Substitutions at the interface between a nanobody and MATA-HMG

The target is MATA-HMG from Gigaspora margarita.

Target sequence: MDKMDIKMPNISEIQKLDVEELARGRNKSLNAFFLYRKEYTKRVIASGMKIKMTELSKTAANSWKNESKKVKKAYAEVSMRVDDLLQKRRQEKKHTRLSMIQIRKRFHKNQNSSII

Starting nanobody, numbered sequentially along the chain: QVQLVESGGGLVQAGGSLRLSCAASGSIFEVPVMGWYRQAPGKQREVVATSYSEGRTSYADSVKGRFTISRDNDKNTVDLQMNNLKPEDTADYYCRALVELSPFSEGRYWGQGTQVTVSS

Modelled complex:
């Protein structure tokens, strides 16, 4: 019997997932299933199991269907925390850009009276 | 689709209380997260309070002990009881929900907002 039972994190481990790492390089947060599938894939690869990527997606989906509502909600909570972080970063980036535009406007204004 | 409708905003004197309410309606499988956000003029939008599963909640430090979030999962509503209001609580308040549309599909939705003004 092939062992397709990958040990997935419990609720405590899910709640401790690194939100900063999950947000790195992303514009949008992954939804709860995609976060689960990311972790599932990582553990399959670490186990040394040989599986096609098309089959991996199907087995991850089946594994997800069997997870408890509490586990699914835990991943949804992480997804929302990542999204909150991404929105905060966008607002901070927008504020910094606007500040730099105002600095440039003041610099340009001060130089306007002596054109070379 | 999914709609979030807020109510309960208004003008109140400092030290007063208001209760905000938000109802989620539409094609909903589950609503694992609901929360309240606020944005004061010229400031970034911030998380005020979040209601997670199993009665778990989280609050911004600035509102702890004064605000209480509560949820009715059967009605998909979330309320924010705001006590001992201060002028710095003046903001547009937004409901937000993470909604599962199916076991594999989810969306994040905002309400249109409700204004809270706290006068001194």

The structures and the effects of every substitution described here are computed from models of the interface; none has been measured by experiment.

(1) The first variant carries P32F. P32 lies in CDR1 of the binder, where its small ring rests against the target's A76. If the binder takes on P32F, its engagement with the target will likely be enhanced, and the variant becomes the parent for what follows. F32 still covers A76 and now also lies along K73 of the target. Elsewhere, the binder's E100 in CDR3 forms a salt bridge with the target's K69. The likely reason for the gain is size: the larger aromatic side chain covers more of the target surface than proline can.

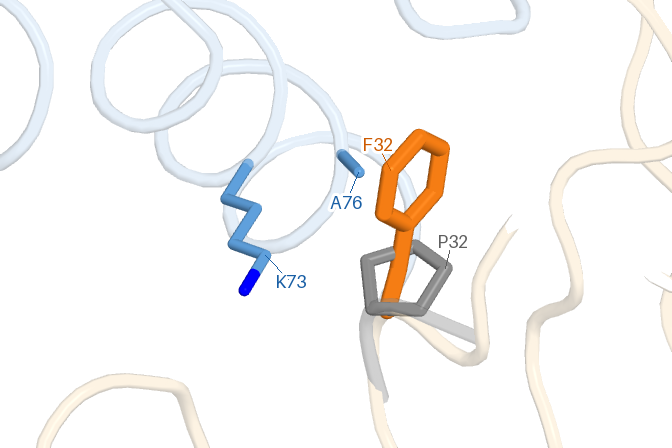
Close-up of P32F, with the old side chain in gray, the new one in orange, and the target's K73 and A76 in blue. In every panel, a dashed line is a polar contact in that particular model; the text goes by what most predictions agree on, which may be fewer bonds.

(2) The next variant combines E30D + G55D. E30, in CDR1, pairs with the target's K73 through a salt bridge and also lies against it. G55, in CDR2, has no lasting contact with the target. In this binder, E30D + G55D is predicted to boost binding, and the pair is carried forward. D30 forms salt bridges with both K69 and K73 of the target, while D55 still makes no lasting contact. The binder's R56 also gains contact with the target's Q15. An acidic residue at position 30 plausibly suits this lysine-bearing surface, but the two substitutions are not separated, so neither can be credited alone.

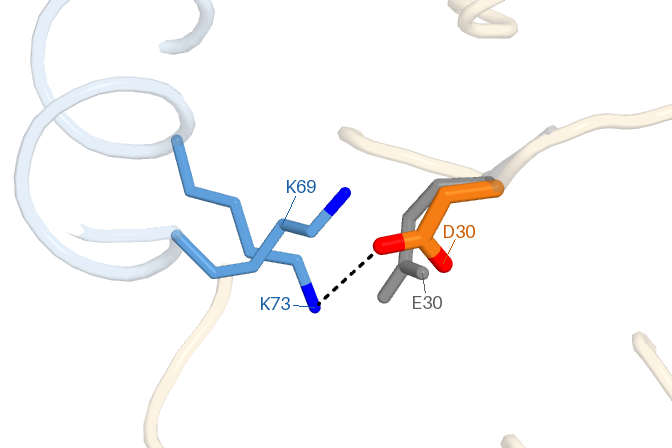
Close-up of E30D, with the old side chain in gray, the new one in orange, and the target's K69 and K73 in blue.

(3) Y52I changes a CDR2 residue whose aromatic side chain lies against E77 and R81 of the target. Y52I may render the binder, relative to the parent, less potent at binding the target, and the parent is retained. I52 keeps its contact with E77 but no longer reaches R81, although the binder's Y37 gains a contact with the target's M80. The loss probably reflects the missing aromatic ring, since isoleucine offers a smaller surface to this part of the target.

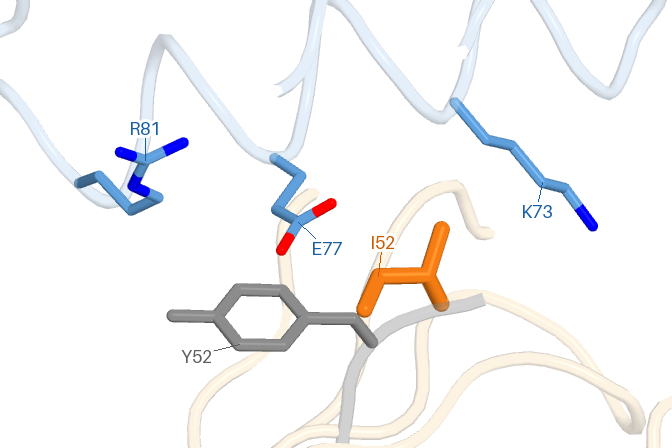
Close-up of Y52I, with the old side chain in gray, the new one in orange, and the target's K73, E77 and R81 in blue.

(4) Y52K addresses the same CDR2 position, with Y52 again contacting E77 and R81 of the target. The target is predicted to associate with the Y52K variant far less readily than with the parent, which stays in place. K52 touches E77 without a recorded salt bridge and loses R81. The binder's R56 also loses Q15, while its E106 gains a contact with the target's A32. A likely reason is that lysine gives up the aromatic surface and brings a positive charge towards the target's own R81.

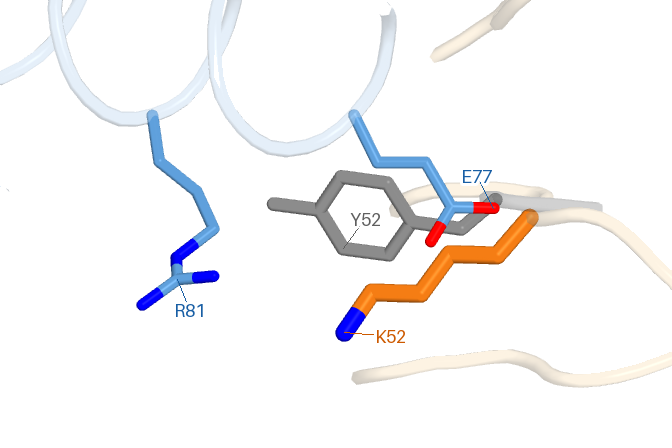
Close-up of Y52K, with the old side chain in gray, the new one in orange, and the target's E77 and R81 in blue.

(5) F32L returns to CDR1, where F32 of the parent lies over K73 and A76 of the target. The F32L variant's engagement with the target likely fades, and the parent is unchanged. L32 still meets A76 but not K73. The binder's R56 loses its contact with Q15, and its E106 gains one with A32. Leucine is nonpolar but smaller than phenylalanine and not aromatic, which may explain why it covers this surface less well.

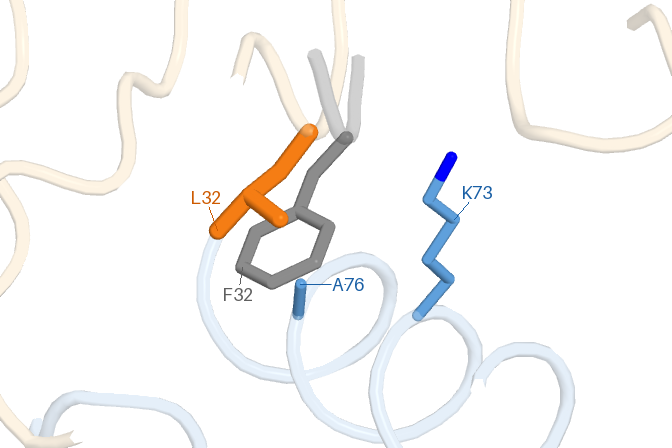
Close-up of F32L, with the old side chain in gray, the new one in orange, and the target's K73 and A76 in blue.

(6) R56F replaces a CDR2 arginine that forms a salt bridge with the target's E77 and lies against Q15. Per the model, R56F probably impairs recognition of the target severely, and the parent remains. The prediction does not settle on a reliable placement for the variant, so no new contacts can be described for F56. The simplest inference is one of charge: phenylalanine cannot form the salt bridge that arginine makes with E77.

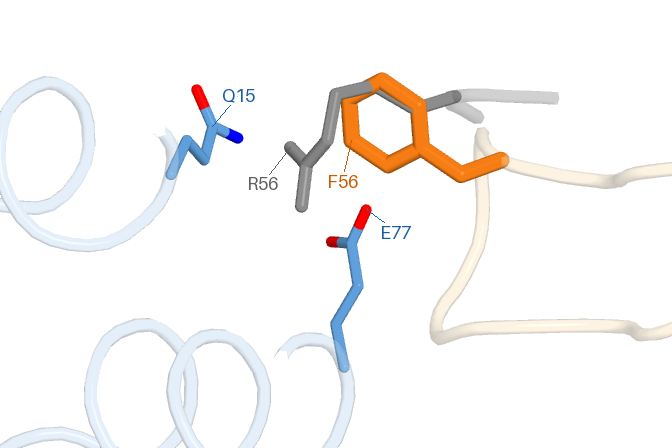
Close-up of R56F, with the old side chain in gray, the new one in orange, and the target's Q15 and E77 in blue.

(7) F32L + E100R pairs the CDR1 substitution already seen with one in CDR3. F32 contacts K73 and A76 of the target, whereas E100 has no lasting contact in this parent. If the binder takes on F32L + E100R, its engagement with the target will likely be greatly impaired, and the parent is kept. The binding arrangement is not predicted reliably, which leaves the new contacts unknown. F32L alone, tried on the same parent, brings a smaller predicted loss, so E100R probably adds to the harm; a positive charge is a doubtful addition near the target's lysines.

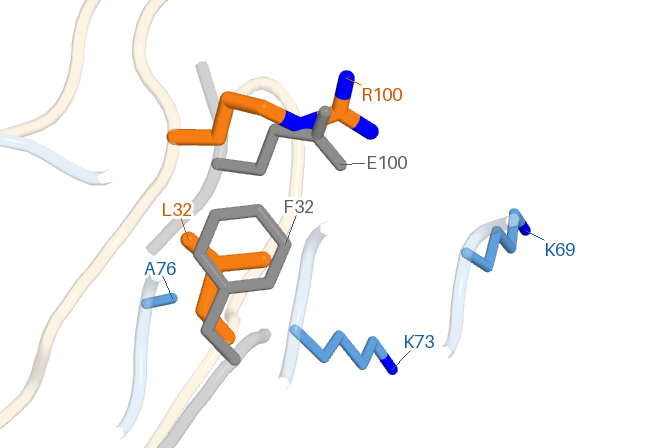
Close-up of F32L + E100R, with the old side chains in gray, the new ones in orange, and the target's K69, K73 and A76 in blue.

(8) Y52F removes only the hydroxyl group from the CDR2 tyrosine, which contacts E77 and R81 of the target. In this binder, Y52F is predicted to boost binding, and F52 enters the parent. The new side chain keeps both contacts and adds M80 of the target. Phenylalanine retains the aromatic ring while being less polar, which probably suits the nonpolar side chain of M80.

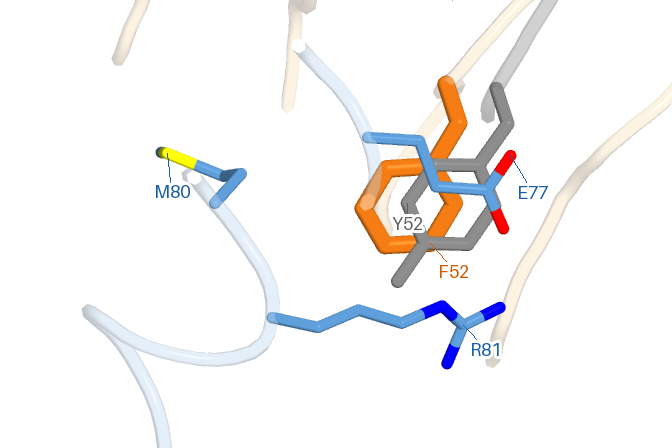
Close-up of Y52F, with the old side chain in gray, the new one in orange, and the target's E77, M80 and R81 in blue.

(9) R56K + F104V alters CDR2 and CDR3 together. R56 forms a salt bridge with the target's E77, also touches Q15, and lies near the like-charged R81. F104 is surrounded by F33, A61, W64 and K65 of the target. R56K + F104V may render the binder, relative to the parent, less potent at binding the target, and the parent stands. K56 keeps the salt bridge but loses Q15; V104 keeps F33 and A61 but loses W64 and K65. The binder's P103 gains a contact with K65. The smaller valine plausibly leaves this pocket less well filled, though the pair does not show how the loss is shared.

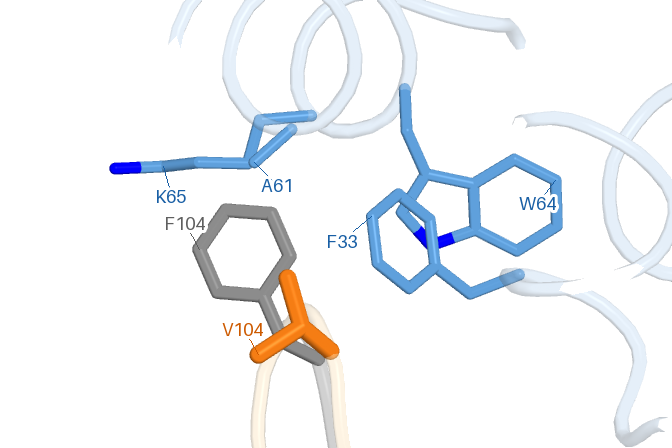
Close-up of F104V, with the old side chain in gray, the new one in orange, and the target's F33, A61, W64 and K65 in blue.

(10) P103I concerns a CDR3 residue whose backbone, rather than its side chain, forms a hydrogen bond with the target's W64. The target is predicted to associate with the P103I variant about as readily as with the parent, which is retained. I103 makes the same backbone hydrogen bond. Because that contact does not depend on the side chain, it is reasonable that exchanging one nonpolar residue for another changes little.

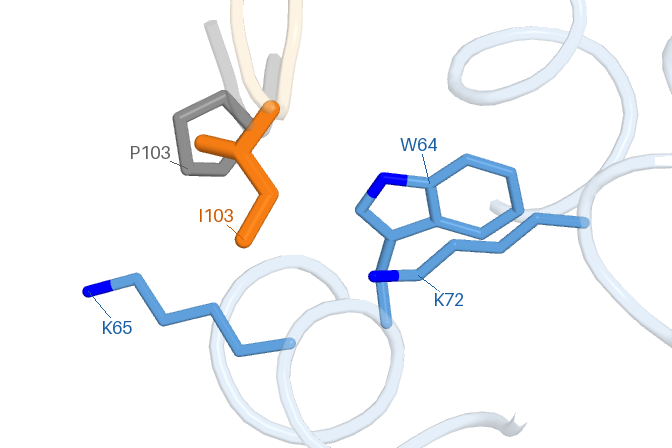
Close-up of P103I, with the old side chain in gray, the new one in orange, and the target's W64, K65 and K72 in blue.

(11) R108E reverses the charge of a CDR3 residue that hydrogen-bonds to the target's S79 and lies against D83. The R108E variant's engagement with the target likely fades markedly, and the parent is unchanged. No dependable placement emerges for E108, so its contacts remain unknown. Electrostatics offer a likely reason: a negative side chain would be poorly suited to the neighbourhood of the target's negatively charged D83.

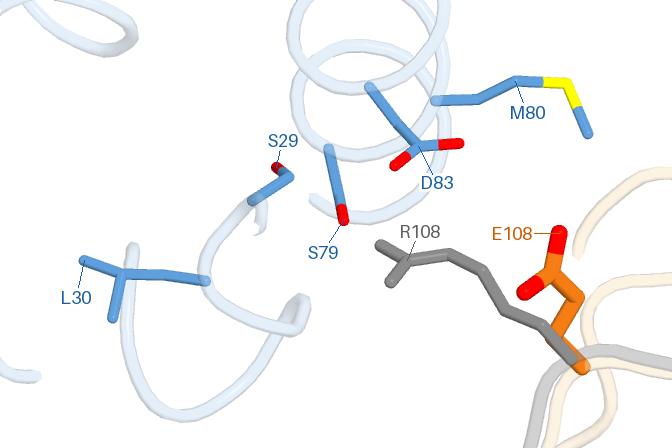
Close-up of R108E, with the old side chain in gray, the new one in orange, and the target's S29, L30, S79, M80 and D83 in blue.

(12) E106R makes the opposite reversal of charge elsewhere in CDR3. The side chain of E106 hydrogen-bonds to the backbone of the target's A32 and also touches N31. Per the model, E106R probably impairs recognition of the target to a large degree, and the parent stays. The variant has no reliably predicted arrangement at the interface. Arginine is longer and oppositely charged, so it probably cannot take over the role of glutamate here.

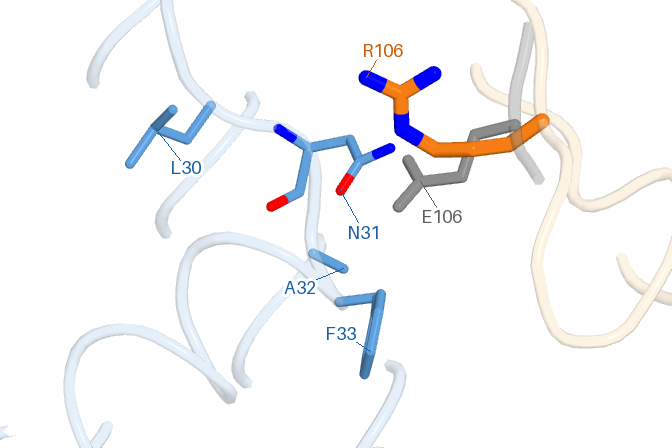
Close-up of E106R, with the variant laid onto the parent's pose, the old side chain in gray, the new one in orange, and the target's L30, N31, A32 and F33 in blue.

(13) F52W enlarges the aromatic residue in CDR2, where F52 contacts E77, M80 and R81 of the target. If the binder takes on F52W, its engagement with the target will likely be preserved, and the parent is kept. W52 touches the same three residues, but the binder shifts. Its R56 loses contacts with Q15 and E77, while V33 gains E77 and S53 gains K73 and a backbone hydrogen bond to E77. The retained aromatic contacts, with gains offsetting losses elsewhere, may account for the similar result.

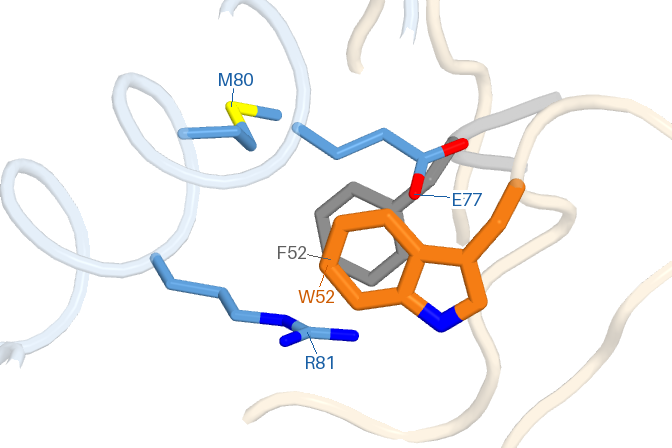
Close-up of F52W, with the old side chain in gray, the new one in orange, and the target's E77, M80 and R81 in blue.

(14) V31I lengthens a CDR1 side chain that comes only marginally near the target's K73. In this binder, V31I is predicted to reduce binding, and the parent remains. I31 has the same marginal contact. Elsewhere, the binder's L98 gains M80, while R56 loses Q15. These small changes do not clearly explain the loss; the extra bulk of isoleucine may disturb the loop.

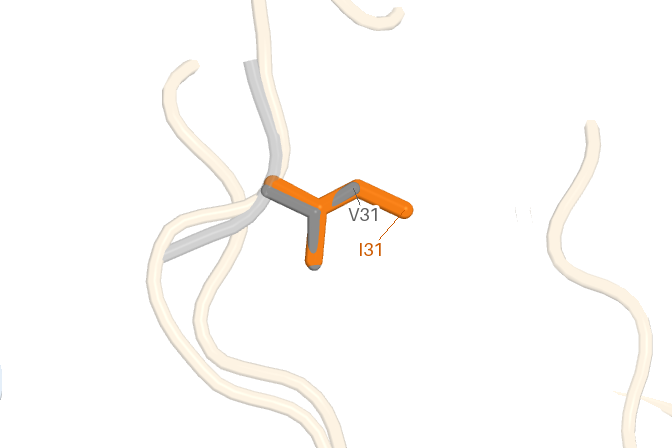
Close-up of V31I, with the old side chain in gray and the new one in orange; no target residue is close enough to be drawn.

(15) S102G removes the side chain of a CDR3 serine that has no lasting contact with the target. S102G may render the binder, relative to the parent, more potent at binding the target, and it is carried forward. G102 makes no lasting contact either, so the contacts do not explain the gain. Glycine's greater flexibility may help the loop to settle, but this remains conjecture.

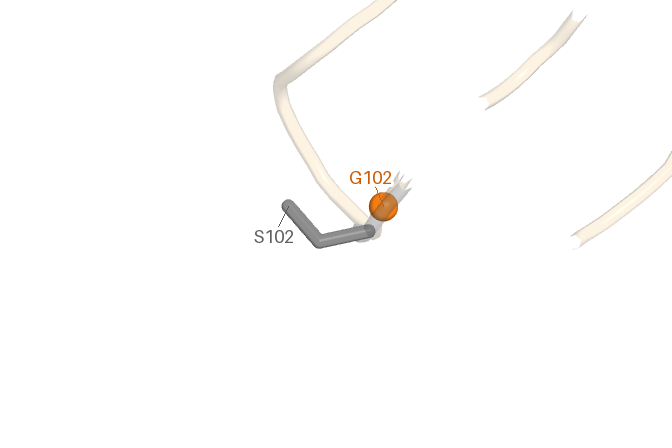
Close-up of S102G, with the old side chain in gray and the new one in orange; no target residue is close enough to be drawn.

(16) L98K places a charged side chain in CDR3, where L98 rests against the target's A76. The target is predicted to associate with the L98K variant far less readily than with the parent, which is retained. K98 gains a salt bridge with D83, a hydrogen bond to S79 and contact with M80, but loses A76. The binder's F52 loses M80 and R81, and Q44 loses its hydrogen bond to the backbone of Q91. The new polar contacts evidently do not compensate in the model, perhaps because a nonpolar residue suits this position better.

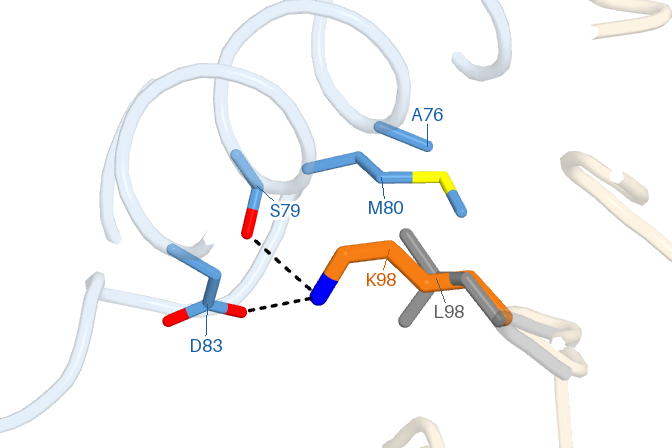
Close-up of L98K, with the old side chain in gray, the new one in orange, and the target's A76, S79, M80 and D83 in blue.

(17) R56K, now without a companion, preserves the positive charge in CDR2. R56 contacts Q15, forms a salt bridge with E77 and lies near R81 of the target. The R56K variant's engagement with the target likely fades strongly, and the parent is unchanged. K56 keeps the salt bridge and the proximity to R81 but loses Q15. The binder's F52 also loses M80, and Q44 its hydrogen bond to the backbone of Q91. Lysine's different shape may contribute, although these contacts do not fully explain so large a drop.

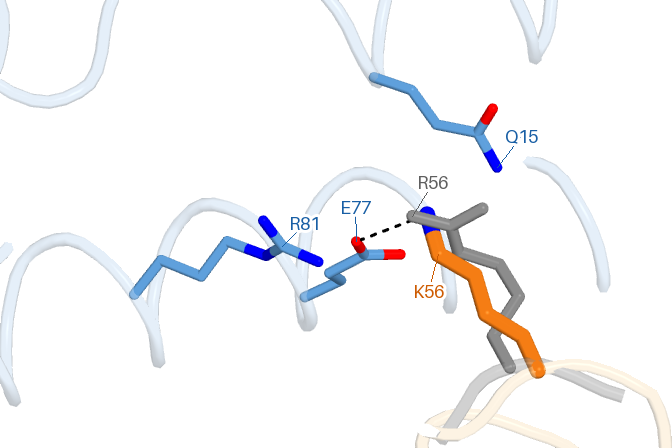
Close-up of R56K, with the old side chain in gray, the new one in orange, and the target's Q15, E77 and R81 in blue.

The best design overall is the parent established by S102G. It combines P32F, E30D, G55D, Y52F and S102G, and is predicted to bind far better than the starting nanobody.

Final nanobody: QVQLVESGGGLVQAGGSLRLSCAASGSIFDVFVMGWYRQAPGKQREVVATSFSEDRTSYADSVKGRFTISRDNDKNTVDLQMNNLKPEDTADYYCRALVELGPFSEGRYWGQGTQVTVSS

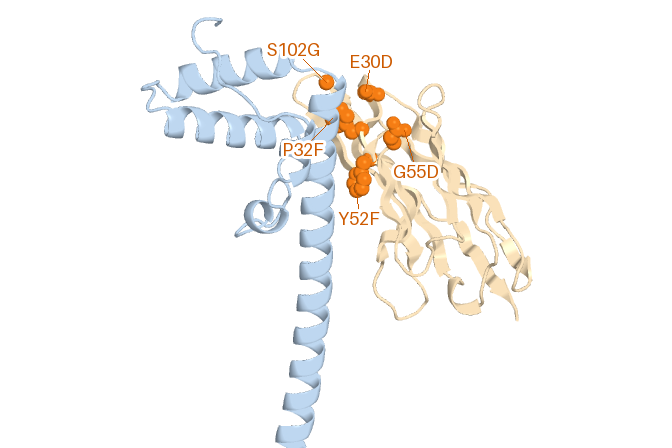
The whole final complex, with the target in pale blue, the binder in pale orange, and the side chains that differ from the start shown as orange spheres.

What the predictions favor against this target is a binder that matches charge around a nonpolar centre. In CDR1, position 32 favors phenylalanine over proline or leucine, covering the target's K73 and A76. An acidic residue at position 30 suits K69 and K73, though the advantage of aspartate over glutamate was seen only together with G55D. Position 31 favors valine over isoleucine.

In CDR2, position 52 needs an aromatic side chain against E77, M80 and R81: phenylalanine is favored over tyrosine, tryptophan does about as well as phenylalanine, and isoleucine and lysine are poorer. Position 56 favors arginine, which pairs with E77 and reaches Q15; keeping the charge with lysine is not enough.

In CDR3, L98 should stay nonpolar beside A76, E106 should keep its link to the backbone of A32, and R108 should keep its positive charge near S79 and D83. F104 fills the surface around F33, A61, W64 and K65, but its replacement by valine was tried only alongside R56K. Position 103 tolerates proline or isoleucine, and glycine is favored over serine at position 102 for reasons the contacts do not show. The changes to avoid are charge reversals at 106 and 108, lysine at 52 or 98, and probably arginine at 100, which was tested only with F32L.